# Shaping a helical minibinder for an acetyltransferase

A tryptophan on a β-strand marks this binding site on the [ribosomal protein bS18]-alanine N-acetyltransferase of Chloroflexota. The binder is a 71-residue miniprotein that meets the site with two helices. Every structure and binding effect described here is computed, not measured.

Target sequence: MEMKDIPEVVEIDRSSFTLPWTERSYKYEVQENRAARCWVTMVDGRVASMLVLWLIVDEAHIATIATHPQFRRRGFAKQILIKSLVSAREEGALKSLLEVRARHVVAQKIYCDIGFVEVGRRPMYYRDNGEDAVLMTMEDLDGLKYAEGK

Starting binder: MSDAENYTPEEVEAFLKEYREGPRFVRDLMKEAAAGDIPPDDMDEIWQEIDDLKKFRDFIREARRRLEENQ

Folding the sequences together gives this model.
């Protein structure tokens, strides 16, 4: 993800989330956040999906991930997630963590398919509607079975 | 945590439990910053916390290594 991608990333964010990050927040992640690894998938010169990962010590935390509505159900979310985690593993990440809305079962299935498991819940985590967060972890990135060329 | 002592298995487990919450706390601060545009000064404290966690992880790894060496 480069600074020039941010307008399209913000569009994807606003179409995907009820509590969107601001353009300023994405600029900060790209330019200033030392822990951030910011990714996009490009299709025909357009941003199809985006992901921000935070590499904190030896943990890869998925901060946000979304696919443009016109590119959904084509595997781009799974692809960008695998590529970002492989890269984080190469930088020394041992495991990965994320939160996801308890009602977002499509996203949870994508995470399960690549090796995440539910490990807990945070009640009333999302401030917009009081929805629980499901906590998911991949405890061993060496076990990432769909890495590289898949 | 500059001194490499021989710790008991129970002490090493206690250190691991304390460490485990550190990266999650940092993630929560980063999420709050991303959602609310937290000022850069608060982010400088986050960088210091990450450095402290790296030192604590390295301390625990050495303590575990010594424990395994004595078994």
């Amino acid at each position: 993800m480069e600074m020039k991608d941010i307008p399209e990333v913000v569009e994807i964010d606003r179409s995907s989330f009820t509590l969107p990050w601001t353009e300023r927040s994405y600029k900060y992640e790209v330019q200033e956040n030392r822990a951030a690894r910011c990714w996009v998938t490009m299709v025909d010169g357009r941003v199809a999906s985006m992901l921000v990962l935070w590499l904190i010590v030896d943990e890869a935390h998925i901060a946000t991930i979304a696919t443009h509505p016109q590119f959904r159900r084509r595997g781009f979310a799974k692809q960008i997630l695998i590529k970002s985690l492989v890269s984080a593993r190469e930088e020394g990440a041992l495991k990965s963590l994320l939160e996801v809305r308890a009602r977002h079962v499509v996203a949870q299935k994508i995470y399960c398919d690549i090796g995440f498991v539910e490990v807990g819940r945070r009640p009333m985590y999302y401030r917009d509607n009081g929805e629980d967060a499901v906590l998911m972890t991949m405890e061993d990135l060496d076990g990432l079975k769909y890495a590289e060329g898949k | 945590m500059s001194d490499a002592e021989n710790y008991t298995p129970e002490e090493v487990e206690a250190f691991l439990k304390e460490y485990r919450e550190g990266p999650r706390f940092v993630r929560d601060l980063m999420k709050e910053a991303a959602a609310g545009d937290i000022p850069p000064d608060d982010m400088d404290e986050i960088w210091q916390e990450i450095d402290d966690l790296k030192k604590f992880r390295d301390f625990i790894r050495e303590a575990r290594r010594r424990l395994e060496e004595n078994q």

Each variant makes one or more swaps in the running best, which at first is the starting binder.

## Helix 1 against the target's strands

How does R27->A alter recognition of the target? This helix 1 arginine lies against target W54 and H61, pairs with E99 and sits near the positive R122. Predicted recognition improves, and the variant becomes the running best. Alanine keeps only the H61 contact, so shedding bulk and repulsion probably outweighs losing the salt bridge.

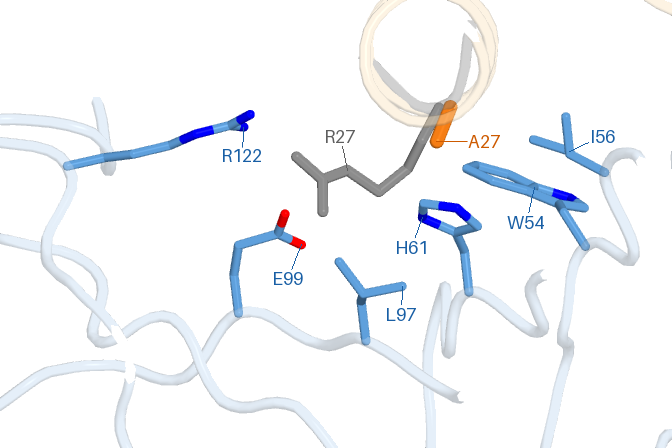
R27->A, with the old side chain gray, the new one orange and target residues, including W54, H61, E99 and R122, blue. Throughout, dashed lines are the polar contacts of just the one model drawn; a bond that most other predictions lack is treated as absent in the text.

What does A27->V do to affinity, given that the alanine rests on target H61? It reduces predicted affinity. Valine also reaches target W54, but binder P23 loses target I56. A β-branched side chain may fit this helical position poorly.

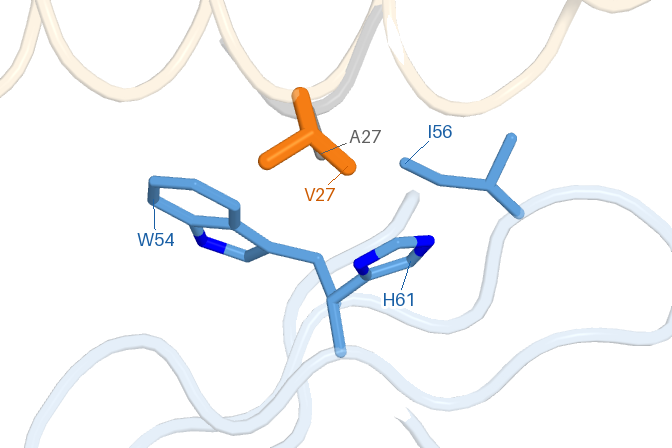
A27->V beside target W54, I56 and H61.

Does V26->I + A34->S help or hurt? In helix 1, V26 touches target I56, while A34 meets target W21 and hydrogen-bonds to S25 through the backbone. The pair hurts predicted binding. The I56 and W21 contacts persist, and serine bonds to target E29 instead of S25. Neither swap can be blamed alone.

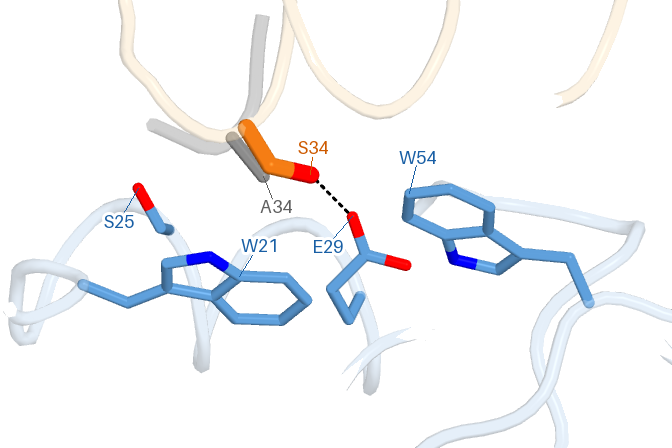
A34->S beside target W21, S25 and E29.

How does A27->P, replacing the alanine against target H61, alter recognition? Modelled recognition worsens sharply, and no reliable bound arrangement emerges. Proline lacks the backbone hydrogen that a helix needs and probably distorts helix 1.

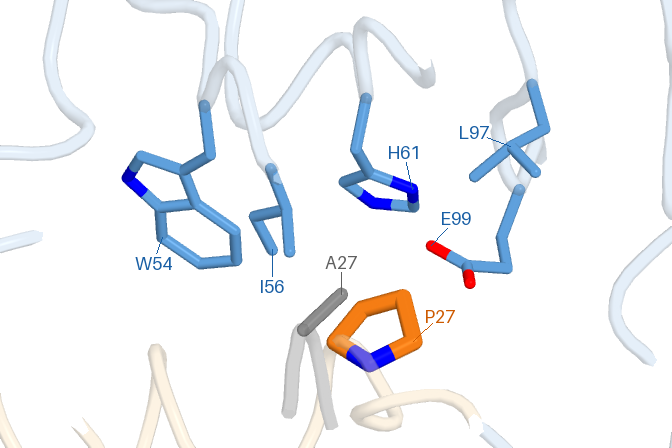
A27->P beside target W54, I56 and H61.

## The face formed by both helices

What does K31->N + W47->V do to affinity? K31, in helix 1, lies on target W54 and pairs with E99, and W47, in helix 2, covers target N33 and R34. Predicted affinity falls steeply, and the binder cannot be placed with confidence. Losing the salt bridge, the aromatic surface or both could explain this.

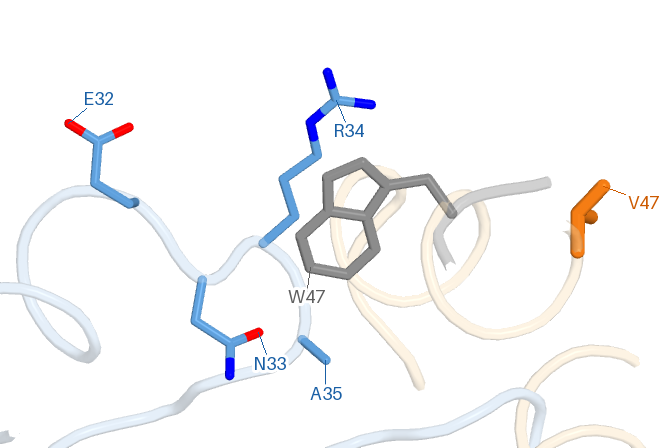
W47->V, laid onto the earlier design's pose, near target N33, R34 and A35.

Does M30->W + I50->M help or hurt? M30, in helix 1, contacts target A35 and W54, while I50, in helix 2, grazes target I56 and V57. It badly hurts predicted binding. Tryptophan adds target N33 and I56 and the new methionine reaches A35, but binder K54 loses target V57. The extra bulk may push the helices out of position.

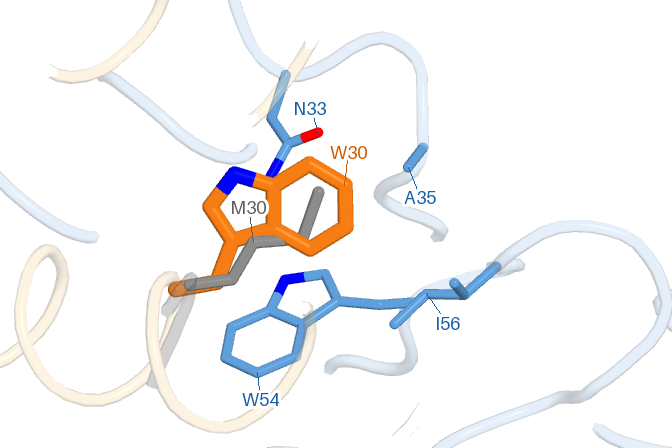
M30->W among target N33, A35, W54 and I56.

How does I50->E + K54->L alter recognition? In helix 2, I50 skims target I56 and V57, and K54 leans on V57. Predicted recognition is far worse, with no dependable model of the complex. A charge beside those nonpolar residues could be costly, though the leucine may contribute.

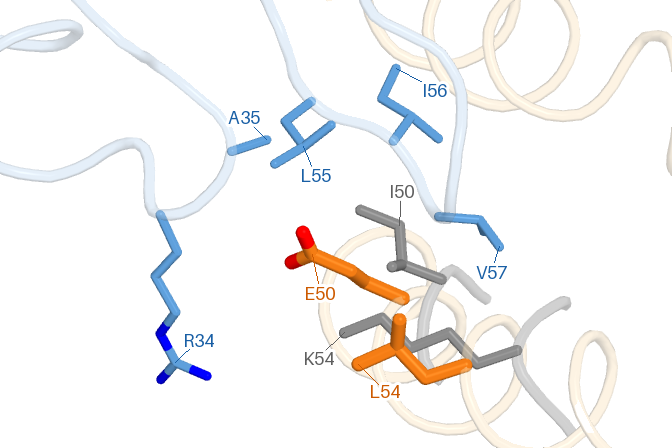
I50->E + K54->L, laid onto the earlier design's pose, near target I56 and V57.

What does D37->G + K54->T do to affinity? D37, in the binder's connecting loop, has no steady partner, and K54 rests on target V57. Expected affinity stays about the same, so the running best stands. Glycine brushes target S25 and threonine only grazes V57, suggesting that close packing by this lysine is dispensable.

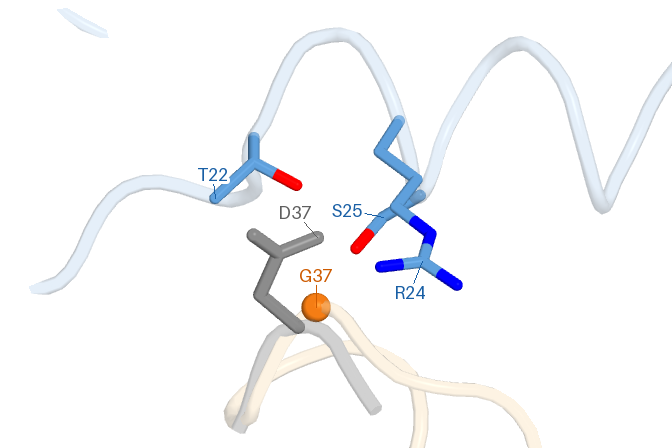
D37->G near target T22, R24 and S25.

Does P23->I + W47->F help or hurt? P23, in helix 1, touches target I56 and E59, and W47 lies on target N33 and R34. It helps predicted binding, and both swaps join the running best. Each keeps those contacts, with isoleucine adding target V57 and phenylalanine adding target A35. Better nonpolar packing, or a more regular helix without proline, may be responsible, but the swaps are not tested separately.

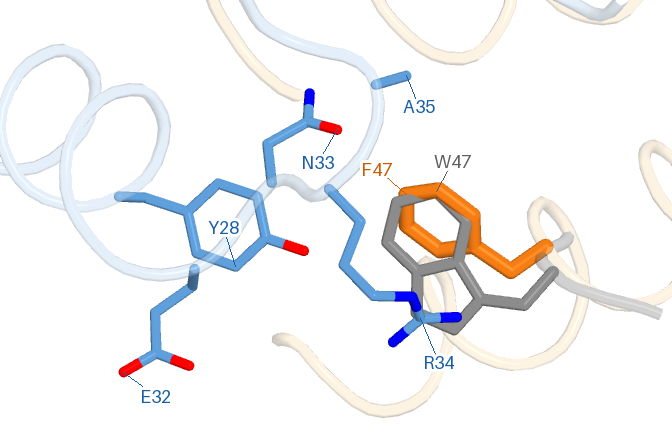
W47->F beside target N33, R34 and A35.

## Helix 1 and its surroundings

How does R20->D + M30->K alter recognition? In helix 1, R20 sits near the like-charged target K95, and M30 now contacts target W54 and I56. Computed recognition worsens greatly, leaving no trustworthy placement. Burying lysine's charge against nonpolar residues is a plausible cause, although the aspartate cannot be cleared.

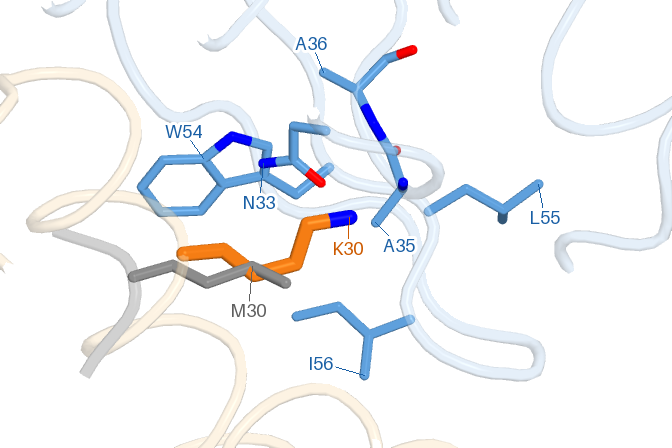
M30->K, laid onto the earlier design's pose, near target W54 and I56.

What does M30->L alone do to affinity at that same contact with target W54 and I56? It leaves predicted affinity about level and is not kept. Leucine touches both residues, so another medium-sized nonpolar side chain seems able to do the job.

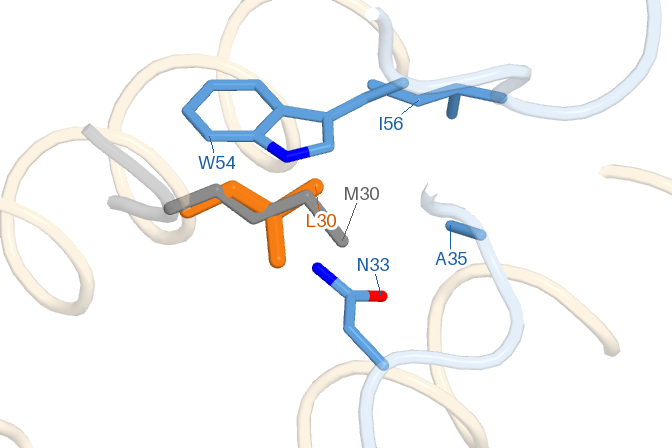
M30->L beside target A35, W54 and I56.

Does R24->M help or hurt, where the binder's helix 1 arginine only skims target L97, R122 and L135? Neither, in the prediction, and the arginine stays. Methionine settles against target H61, L97 and R122, but the closer contact brings no clear benefit.

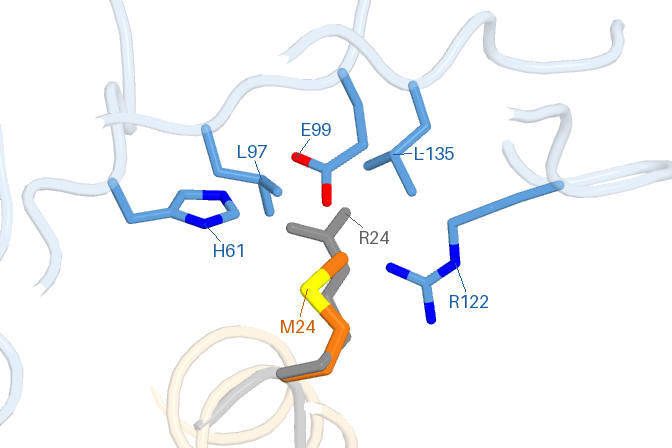
R24->M beside target H61, L97 and R122.

How does R20->N, replacing the positive charge near target K95, alter recognition? Predicted recognition is essentially unchanged, and the swap is not carried forward. Asparagine hydrogen-bonds to that lysine, and the contacts do not explain why this gains nothing.

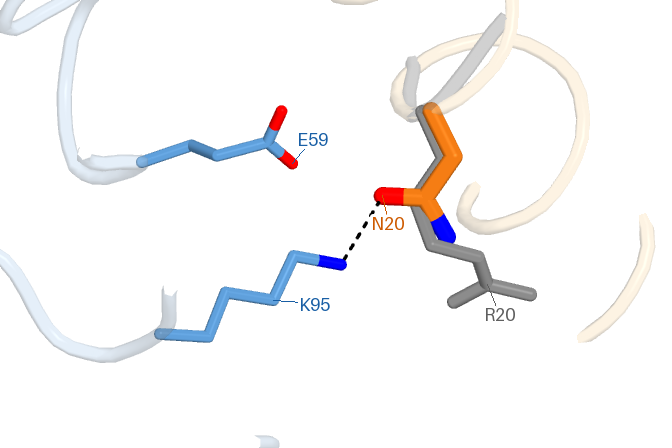
R20->N near target E59 and K95.

What does A27->E + D37->L do to affinity? Binder A27 touches target H61, while D37 still lacks a steady partner. It reduces modelled affinity. Glutamate hydrogen-bonds to H61 but approaches the negative target E99, and leucine finds no lasting contact. Size and repulsion at position 27 are likely causes, though not isolated here.

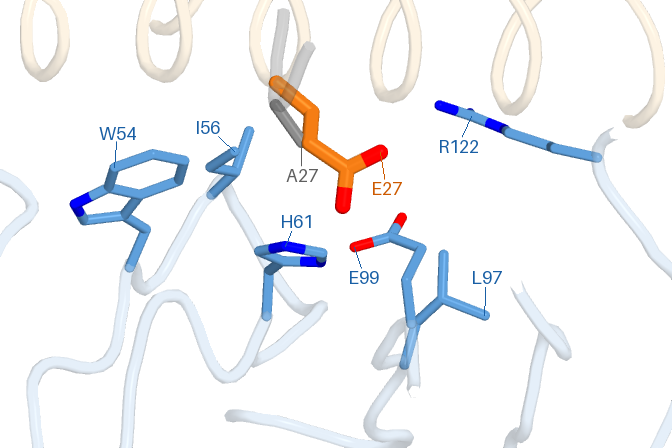
A27->E beside target H61, E99 and R122.

Does R24->V + L53->Y help or hurt? Binder R24 lightly touches target L97, R122 and L135, and L53, in helix 2, grazes target V57. It hurts predicted binding. Both replacements remain marginal, valine near target L97, E99 and R122 and tyrosine near V57, so their contacts offer little explanation.

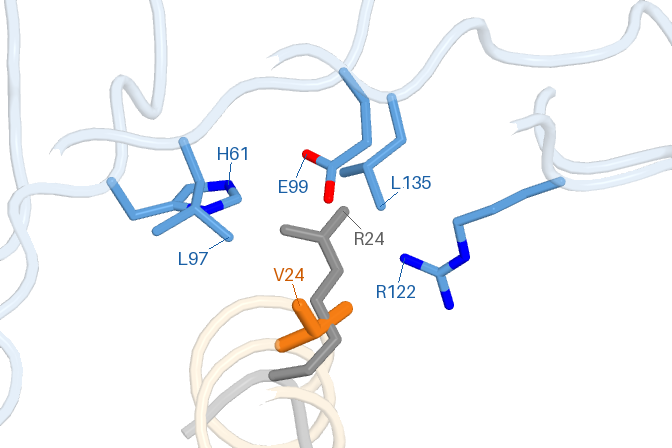
R24->V near target L97, E99 and R122.

## The connecting loop and flanking helices

How does D37->S alter recognition, when the loop aspartate has no stable target contact? Computed recognition is about the same, and aspartate stays. Serine finds no partner either, which probably explains the indifference.

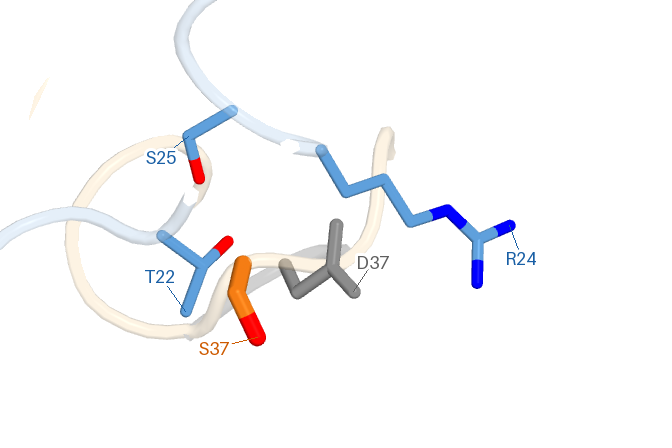
D37->S near target T22, R24 and S25.

What does I38->H + K54->E do to affinity? I38, in the binder's loop, makes no steady contact, while K54 lies on target V57. It raises predicted affinity, and both swaps enter the running best. Histidine nestles against target S25 and Y28 and hydrogen-bonds to E29. Glutamate keeps the V57 contact, and binder R20 gains salt bridges to target D58 and E59. The loop's new foothold is a plausible reason, but either swap may contribute.

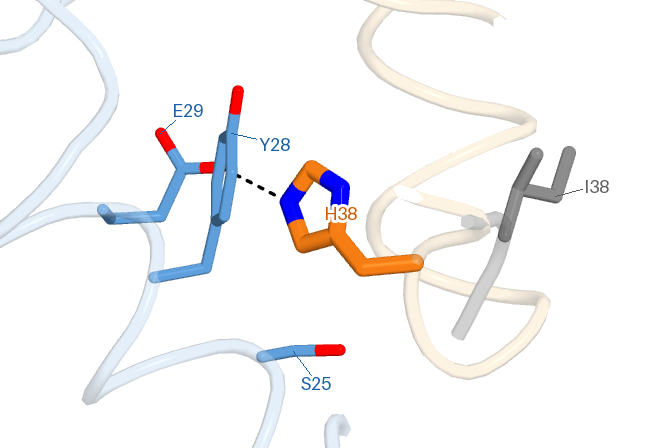
I38->H beside target S25, Y28 and E29.

Does M30->L help or hurt in this setting, where the methionine rests on target W54? Neither, by prediction, so methionine remains. Leucine touches target W54 and I56 and again appears to be a comparable nonpolar filler.

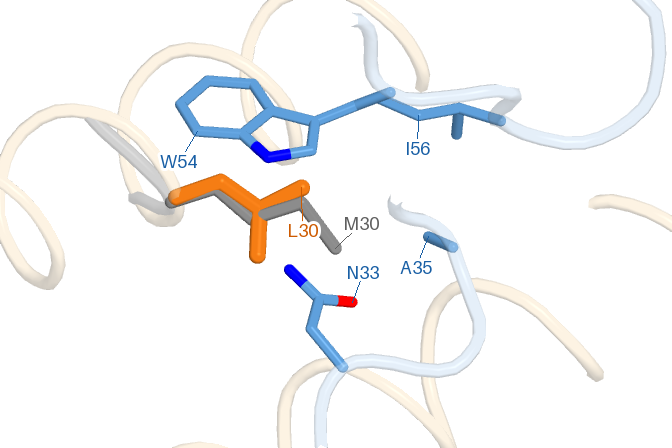
M30->L near target W54 and I56.

How does A35->V + E54->M alter recognition? Binder A35, in helix 1, brushes target W21, and E54 lies on target V57. Predicted recognition worsens. The replacements keep those contacts, but binder Y19 loses its packing on target D58, and binder R20 its salt bridge there. That loosening may be the cost, and either swap could cause it.

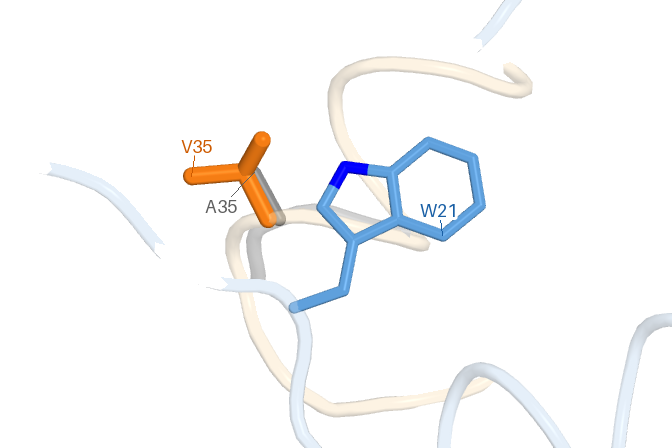
A35->V beside target W21.

## The whole interface

The best design overall carries P23->I + R27->A + I38->H + W47->F + K54->E. It is predicted to bind far better than the starting binder, and its interface is modelled with confidence.

Final binder: MSDAENYTPEEVEAFLKEYREGIRFVADLMKEAAAGDHPPDDMDEIFQEIDDLEKFRDFIREARRRLEENQ

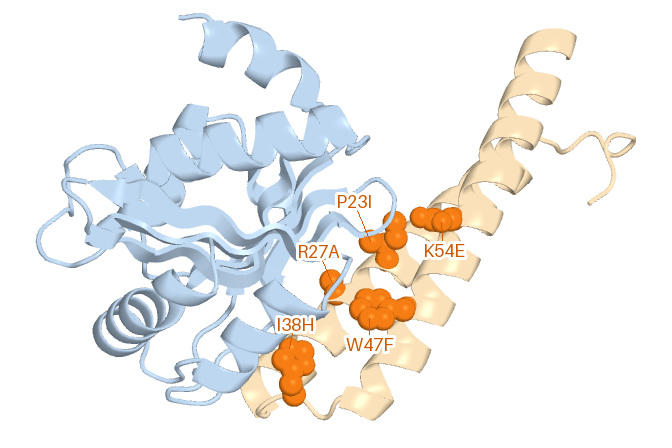
The final complex, with the target pale blue, the binder pale orange and side chains that differ from the start as orange spheres.

The predictions favor a nonpolar binder face over target W54, I56, V57 and H61. Helix 1 supplies isoleucine at 23, valine at 26, a small alanine at 27 and methionine or leucine at 30. Helix 2 adds isoleucine at 50 and an aromatic ring at 47, against target N33 and R34.

Around this face, the favored design has matched polar partners. Binder Y19 and R20 engage target D58, binder D28 pairs with target R122, binder K31 with target E99, and binder D51 with target R34. In the loop, binder H38 bonds to target E29, and binder D37 now reaches target T22 and R24.

The predictions disfavor proline or larger side chains at binder position 27. Less certainly, because the swaps come in pairs, they disfavor great bulk or charge at 30, charge at 50, and shrinking 31 and 47 together. Extra contacts alone do not ensure better predicted binding.